Nanobody edits against a Bacteroidota protein-tyrosine-phosphatase

The starting design is a 120-residue nanobody modelled against a protein-tyrosine-phosphatase from Bacteroidota. Every structure and binding outcome here is computed, and none comes from a measurement.

Target sequence: MKILMVCLGNICRSPLAEGIMQHLSDEQGLNWTVDSAGTGSWHVGEGPDKRSVRAARNHGIDISKQVCRQFKTKDFDRFDHIFVMDKNNLSDVLNMARDDDDAQKVKLLLGDKVVPDPYYDDNQFEPVFELIEGGCKDIIKELKNLTQPSPKERT

Starting design: EVQLLESGGGEVQPGGSLRLSCAASGFTIGQSFMSWYRQAPGKQREWVSEIFNDGSTAYAESVKGRFTISRDNAKNTLYLQMSSLRAEDTAVYYCAKIDYSPFLKNTFHWGQGTLVTVKP

Co-folded model of the target and the binder:
């Protein structure tokens, strides 16, 4: 399973979502590949926001080595699911979709809710971490139920 | 059963205006993610605009400032007001209800489409 997490800057929310989902996948032996990108270009080449690094580290997750990159049309070919953080992210990614198959991969991480941008409020980074973690756990539970375990994986 | 029926297409001159309608039945549009897509001749269907269940809206860059999505919950009808039309806006326009799934591919419920032709 190849999963892409997308927000605006790729420094606050999608680095957390990448780190959390990769951690949960590793914990459960799912062998998923998780990456992240931003719809904007302002932070390309930068690391995650230090407040996100701290929030993840407080939960035993290291995101400090991630590098911000911009979302590109070829990402539709590389990933099975594209999760966006908010409605503006959804619009920006859909604007780059080439066909119905691309569009069918794109969805809000939290379903009918959004992950708020914590950039302007230091107190929002821990609540945002918890929101993202809850969303990632829900996704893993449903996708794991859709992928029938083989008898070899049970032994 | 979800049913969507588009209307309001036709021929216009460049710079003209049209209002598309999409009559919905089988669900409540005010509690749904509703969208307009379009398909130009020989091209793939592309996203135009979306109205979210909370009433907020979003637009493709190519139509920003010229198109306005809206809905009338009492009539269960979605609208697209198009203005300053250009030749490149010529397409079949589709109304869509989108069932977003965080766990599966999204399900799109499409209407039949309505043709908009902007003369060269």
């Amino acid at each position: 399973m190849k999963i892409l997490m997308v927000c605006l800057g790729n420094i606050c929310r999608s680095p957390l979502a990448e780190g959390i989902m990769q951690h949960l996948s590793d914990e459960q032996g799912l062998n998923w590949t998780v990456d992240s990108a931003g719809t904007g270009s302002w932070h390309v080449g930068e690391g995650p926001d230090k407040r996100s690094v701290r929030a993840a580290r407080n939960h035993g997750i290291d995101i400090s080595k991630q590098v911000c990159r911009q979302f590109k049309t070829k990402d539709f070919d590389r990933f099975d699911h594209i999760f966006v953080m908010d409605k503006n992210n959804l619009s920006d990614v859909l604007n780059m979709a080439r066909d119905d198959d691309d569009a069918q991969k794109v969805k809000l991480l939290l379903g009918d809710k959004v992950v708020p941008d914590p950039y302007y409020d230091d107190n929002q980074f821990e609540p945002v971490f918890e929101l993202i973690e809850g969303g990632c756990k829900d996704i893993i539970k449903e996708l794991k139920n859709l992928t029938q375990p083989s008898p070899k994986e049970r032994t | 059963e979800v049913q969507l029926l588009e209307s309001g297409g036709g021929e216009v001159q460049p710079g003209g205006s049209l209002r598309l309608s999409c009559a919905a039945s089988g669900f409540t549009i005010g509690q749904s993610f509703m969208s307009w897509y379009r398909q130009a001749p020989g091209k793939q269907r592309e996203w135009v605009s979306e109205i979210f269940n909370d009433g907020s809206t979003a637009y493709a860059e190519s139509v920003k400032g010229r198109f306005t999505i809206s809905r009338d919950n009492a009539k269960n009808t979605l609208y697209l007001q198009m203005s300053s039309l250009r030749a490149e806006d010529t397409a079949v326009y589709y109304c869509a209800k989108i069932d977003y799934s965080p766990f599966l591919k999204n399900t799109f419920h499409w209407g039949q489409g309505t043709l908009v032709t902007v003369k060269p």

Numbering is sequential along each chain, not by an antibody scheme. The binder's CDR3 runs along target Ala103 to Lys107 and reaches the helix bearing Ile139 and Glu142. CDR2 meets target Lys87 and Leu90, CDR1 touches Asp112, and the framework rests against the stretch from Ser91 to Asp100. Each candidate is made from the parent sequence, the best design up to that point.

Candidate 1. Problem: Binder Ser56 grazes target Lys87, and binder Phe103 rests on target Ile139 and Glu142. Is S56I with F103R expected to enhance or reduce affinity? Solution: It is expected to reduce it, so the parent sequence stays. No reliable pose emerges. A charge beside the nonpolar target Ile139 may be costly, but the two edits cannot be separated.

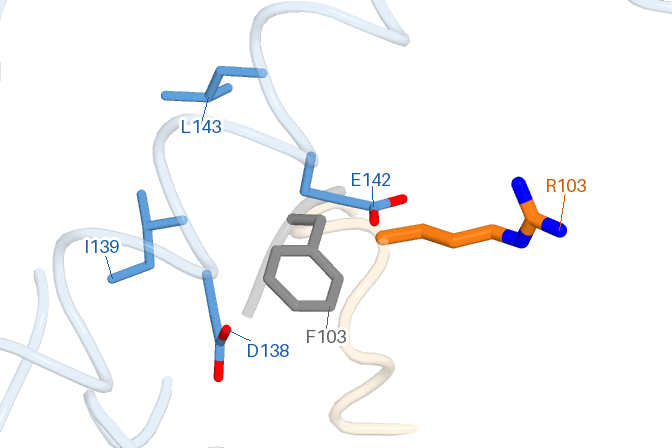
F103R is shown with target Asp138, Ile139, Glu142 and Leu143, with the old side chain gray, the new one orange and target residues blue. Only one of the repeated predictions is pictured each time, with dashes for its possible hydrogen bonds; the description keeps to bonds found in a majority of the models.

Candidate 2. Problem: Binder Tyr100 lies against target Lys107. Should Y100I bind worse than the parent sequence? Solution: Yes, it is predicted to bind worse and is dropped. Its placement is uncertain, but a short, branched side chain may cover lysine's hydrocarbon stem less well than a ring.

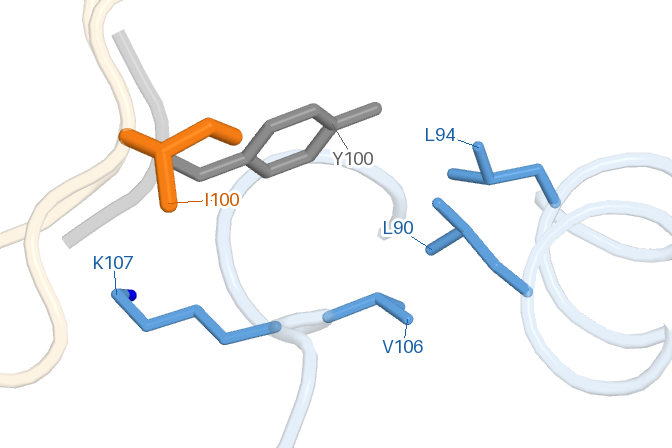
Y100I is shown with target Leu90, Leu94, Val106 and Lys107.

Candidate 3. Problem: Binder Ser56 only just reaches target Lys87. Does S56L improve complementarity at the interface? Solution: Yes, predicted binding improves, and S56L is carried forward. The leucine packs against target Lys87, probably because its greater length closes a gap that serine leaves.

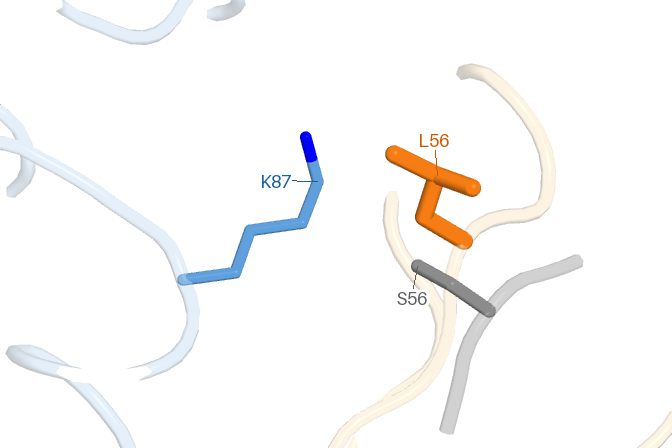
S56L is shown with target Lys87.

Candidate 4. Problem: Binder Tyr59 has no consistent partner, while binder Phe108 covers target Ala103 and Gln104. Relative to the parent sequence, is Y59Q with F108R a tighter or a looser binder? Solution: Looser, by prediction, so neither edit stays. The new glutamine skims target Ser91, and the arginine keeps the old packing while hydrogen bonding to the target Ala103 backbone. However, binder Tyr100 and Ser101 lose target Lys107, and binder Phe103 loses target Leu143. These losses may outweigh new contacts with target Leu90 and Gly111, though neither edit can be singled out.

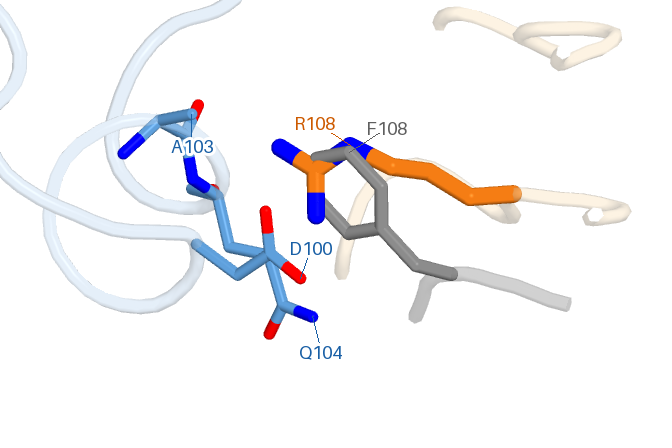
F108R is shown with target Asp100, Ala103 and Gln104.

Candidate 5. Problem: Binder Tyr100 leans on target Lys107, and binder Asn106 hydrogen bonds to the backbone of target Gln104 and Val106. How does Y100R with N106P stack up against the parent sequence? Solution: Far behind in predicted binding, and it is discarded. There is no dependable pose to inspect. Proline lacks a backbone hydrogen bond donor, and arginine would bring like charge toward the lysine, so either could contribute.

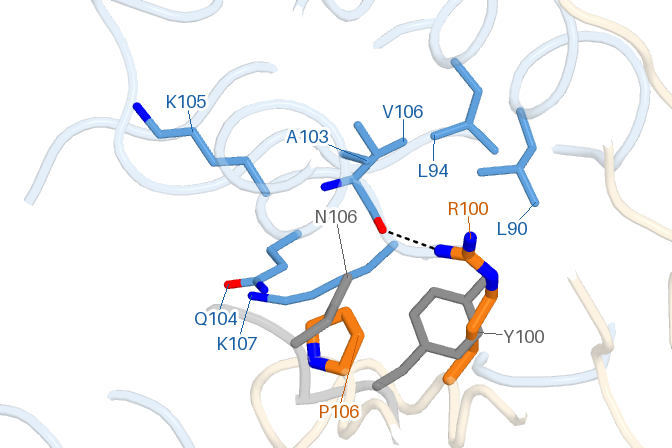
N106P and Y100R are shown with target Leu90, Leu94 and Ala103 through Lys107.

Candidate 6. Problem: Binder Glu50 brushes target Leu90 and Leu94, and the backbone of binder Leu104 hydrogen bonds to target Lys107. True or false: E50Y with L104M would favor binding. Solution: False; it is predicted to disfavor binding strongly, and the parent sequence stands. The binder cannot be placed with confidence, so contacts offer no explanation. Crowding by the bulky tyrosine is one possibility.

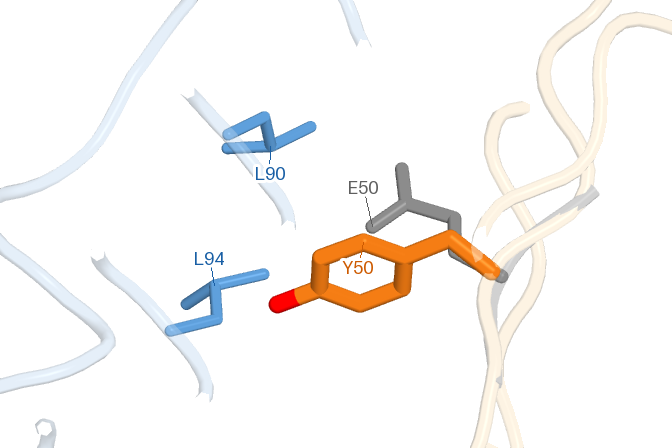
E50Y is shown with target Leu90 and Leu94, with the candidate laid onto the earlier design's pose.

Candidate 7. Problem: Binder Ala58 scarcely meets target Ser91, and binder Phe103 sits against target Glu142, Leu143 and Leu146. Is A58I with F103W expected to enhance or reduce affinity? Solution: It is expected to enhance it greatly, and both edits join the parent sequence. The isoleucine contacts target Lys87, Leu90 and Ser91. The tryptophan retains the helix contacts, and its backbone hydrogen bonds to target His81. Binder Tyr37 also gains target Asp100, and binder Asn106 adds a hydrogen bond to target Gln104. Larger hydrophobic side chains plausibly fill both sites better, but each edit's share is unknown.

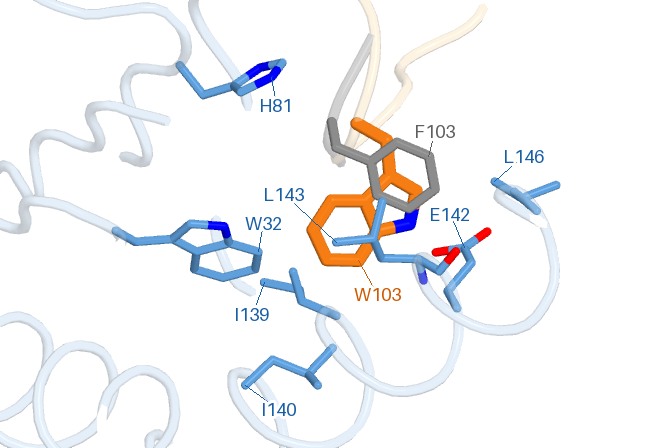
F103W is shown with target Trp32, His81, Ile139, Ile140, Glu142, Leu143 and Leu146.

Candidate 8. Problem: Binder Asn106 packs against target Gln104 and hydrogen bonds to it and to target Val106. Should N106S bind worse than the parent sequence? Solution: Yes, computed binding is worse, so asparagine stays. Serine keeps only the backbone-to-backbone bond with target Gln104. It seems too short to replace the amide, and new contacts elsewhere with target Leu146 and Lys105 apparently do not compensate.

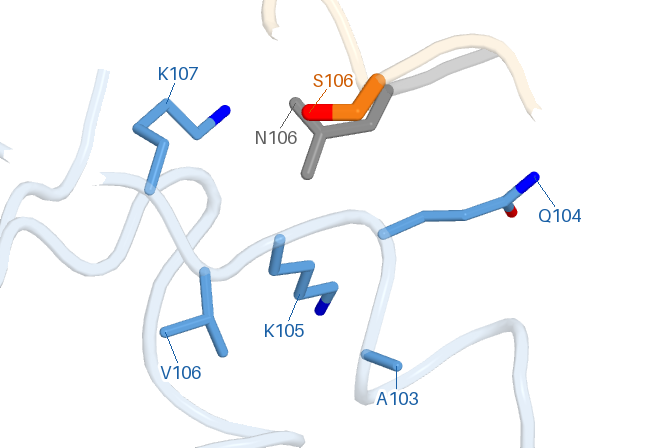
N106S is shown with target Ala103 through Lys107.

Candidate 9. Problem: The backbone of binder Ser101 hydrogen bonds to target Lys107, while binder Asn106 holds target Gln104 and Val106. Does S101N with N106L improve complementarity? Solution: No, modelled binding worsens, and both edits are dropped. The new asparagine finds no stable partner. The leucine touches target Lys107 and keeps the backbone pairing with target Gln104, but loses the other hydrogen bonds. Binder Phe52 and Pro102 also lose some packing. Added nonpolar contact seems a poor trade for the polar network.

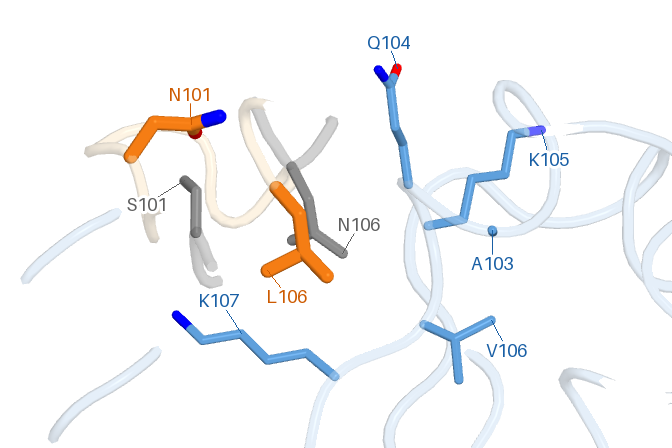
N106L and S101N are shown with target Ala103 through Lys107.

Candidate 10. Problem: Binder Phe52 nestles among target Lys87, Leu90 and Leu108. Is F52I a tighter or a looser binder than the parent sequence? Solution: Much looser, by prediction, so phenylalanine stays. No trustworthy pose results. Both residues are hydrophobic, which suggests that the ring's reach and flat shape matter.

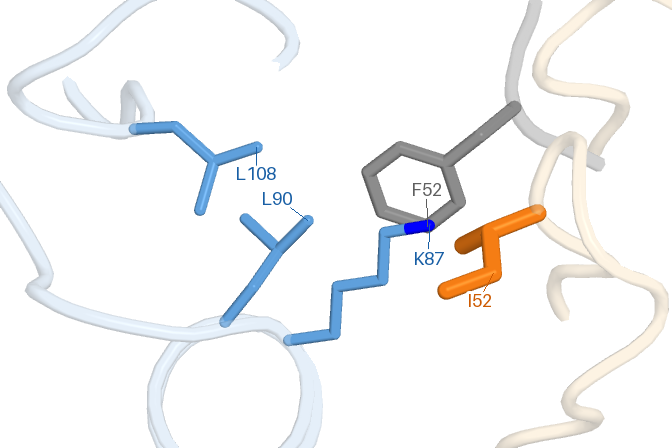
F52I is shown with target Lys87, Leu90 and Leu108.

Candidate 11. Problem: Binder Asn53 lightly contacts target Asp112, and binder Tyr100 lies on target Lys107. How does N53R with Y100D compare with the parent sequence? Solution: It falls behind in predicted binding and is set aside. The arginine forms a salt bridge with target Asp112, but the new aspartate only grazes target Lys107 and Gly111. Binder Phe33 loses target Asp112, and binder Pro102 loses target Phe83 and Ile139. Matching charges apparently cannot repay the lost packing.

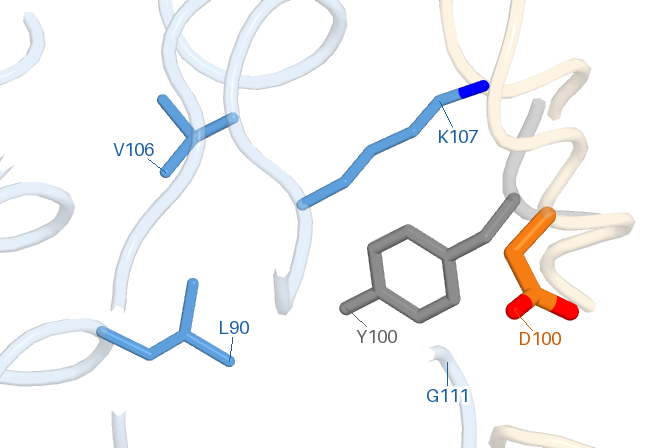
Y100D is shown with target Leu90, Val106, Lys107 and Gly111.

Candidate 12. Problem: Binder Phe52 contacts target Lys87, Leu90 and Leu108, and binder Phe108 covers target Ala103 and Gln104. True or false: F52D with F108N would favor binding. Solution: False; predicted binding is far worse, and both rings stay. The aspartate makes a salt bridge with target Lys87 but gives up both leucines, while the asparagine hardly reaches target Gln104. Binder Phe33 and Asp99 gain contacts, but binder Tyr37, Trp47 and Ile58 lose some. Removing so much nonpolar surface is the likely cost.

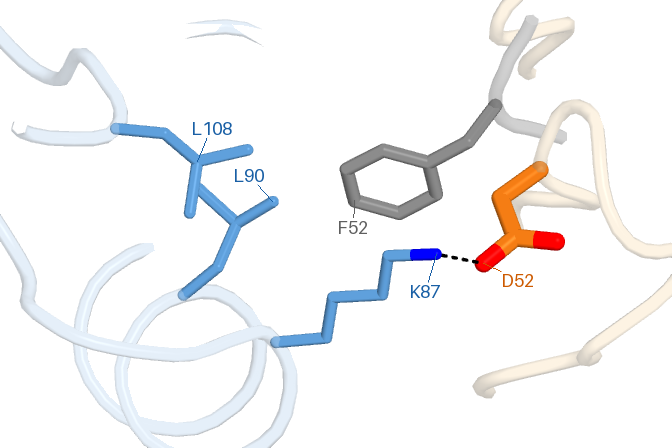
F52D is shown with target Lys87, Leu90 and Leu108.

Candidate 13. Problem: Binder Phe33 rests on target Asp112, and binder Ile58 on target Lys87, Leu90 and Ser91. Is F33T with I58S expected to enhance or reduce affinity? Solution: It is expected to reduce it sharply, so neither edit is kept. The pose is unresolved, but smaller polar side chains presumably sacrifice packing at one or both sites.

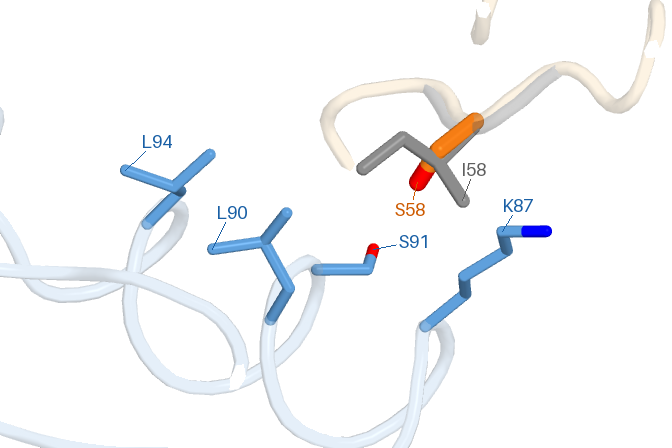
I58S is shown with target Lys87, Leu90, Ser91 and Leu94, with the candidate laid onto the earlier design's pose.

Candidate 14. Problem: Binder Leu56 lies against target Lys87, and binder Pro102 against target Phe83, Ile139 and Glu142. Should L56K with P102S bind worse than the parent sequence? Solution: No, it is predicted to bind better, and both edits are carried forward. The serine still touches target Ile139 and now hydrogen bonds to target Glu142. The lysine packs against target Lys87 despite their like charges. The new bond may outweigh that repulsion, but neither edit is tested alone.

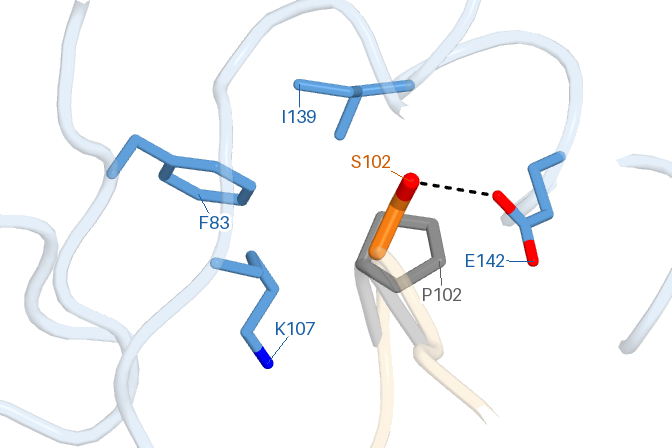
P102S is shown with target Phe83, Lys107, Ile139 and Glu142.

Candidate 15. Problem: Binder Lys105 leans on target Gln104. Does K105R improve complementarity? Solution: No, predicted binding worsens greatly, so lysine stays. The arginine contacts target Gln104 and Lys105, but backbone hydrogen bonds vanish between binder Trp103 and target His81 and between binder Asn106 and target Gln104. Although the charge is unchanged, the bulkier group may nudge CDR3 out of position.

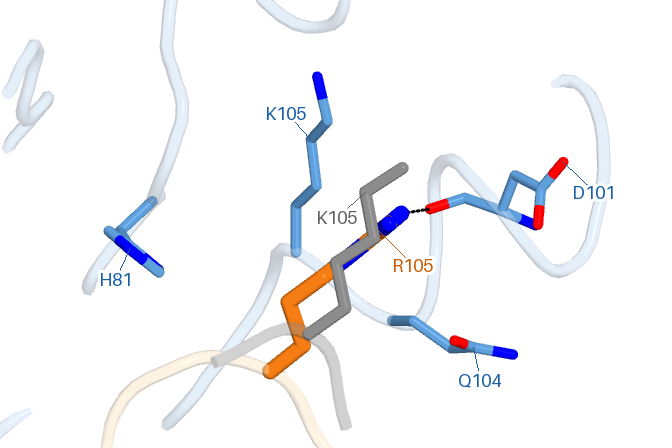
K105R is shown with target His81, Asp101, Gln104 and Lys105.

The best design overall is candidate 14. It differs from the start by S56K, A58I, P102S and F103W, has a confidently modelled interface, and is predicted to bind far better.

Final design: EVQLLESGGGEVQPGGSLRLSCAASGFTIGQSFMSWYRQAPGKQREWVSEIFNDGKTIYAESVKGRFTISRDNAKNTLYLQMSSLRAEDTAVYYCAKIDYSSWLKNTFHWGQGTLVTVKP

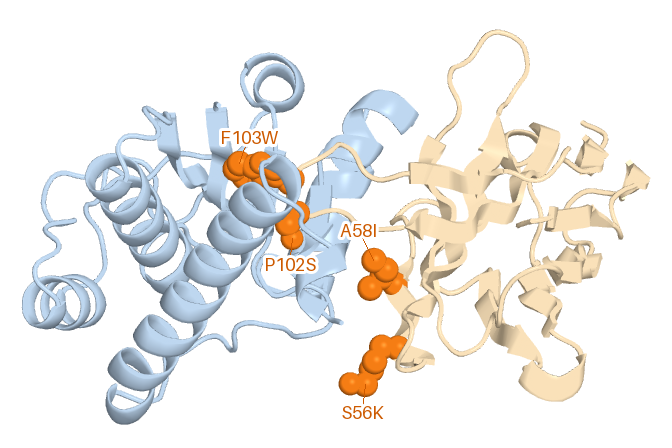
The whole final complex is shown with the target pale blue, the binder pale orange and the side chains that differ from the start as orange spheres.

For this target, the predictions favor hydrophobic packing on either side of a hydrogen-bonded CDR3. Against the target helix bearing Lys87 and Leu90, they favor an aromatic ring at binder position 52, a side chain long enough to reach at 56, and a branched hydrophobic residue at 58. Against the target helix from Ile139 to Leu146, they favor a small hydrogen bond donor at binder position 102 and a large aromatic at 103. The evidence for 58, 102 and 103 comes only from paired edits.

Along target Gln104 to Lys107, the predictions favor keeping the rings of binder Tyr100 and Phe108, the amide of binder Asn106, and lysine at binder position 105. They disfavor shrinking the interface aromatics, trading their packing for charge pairs, and disturbing the backbone hydrogen bonds of CDR3, even through an edit that looks conservative.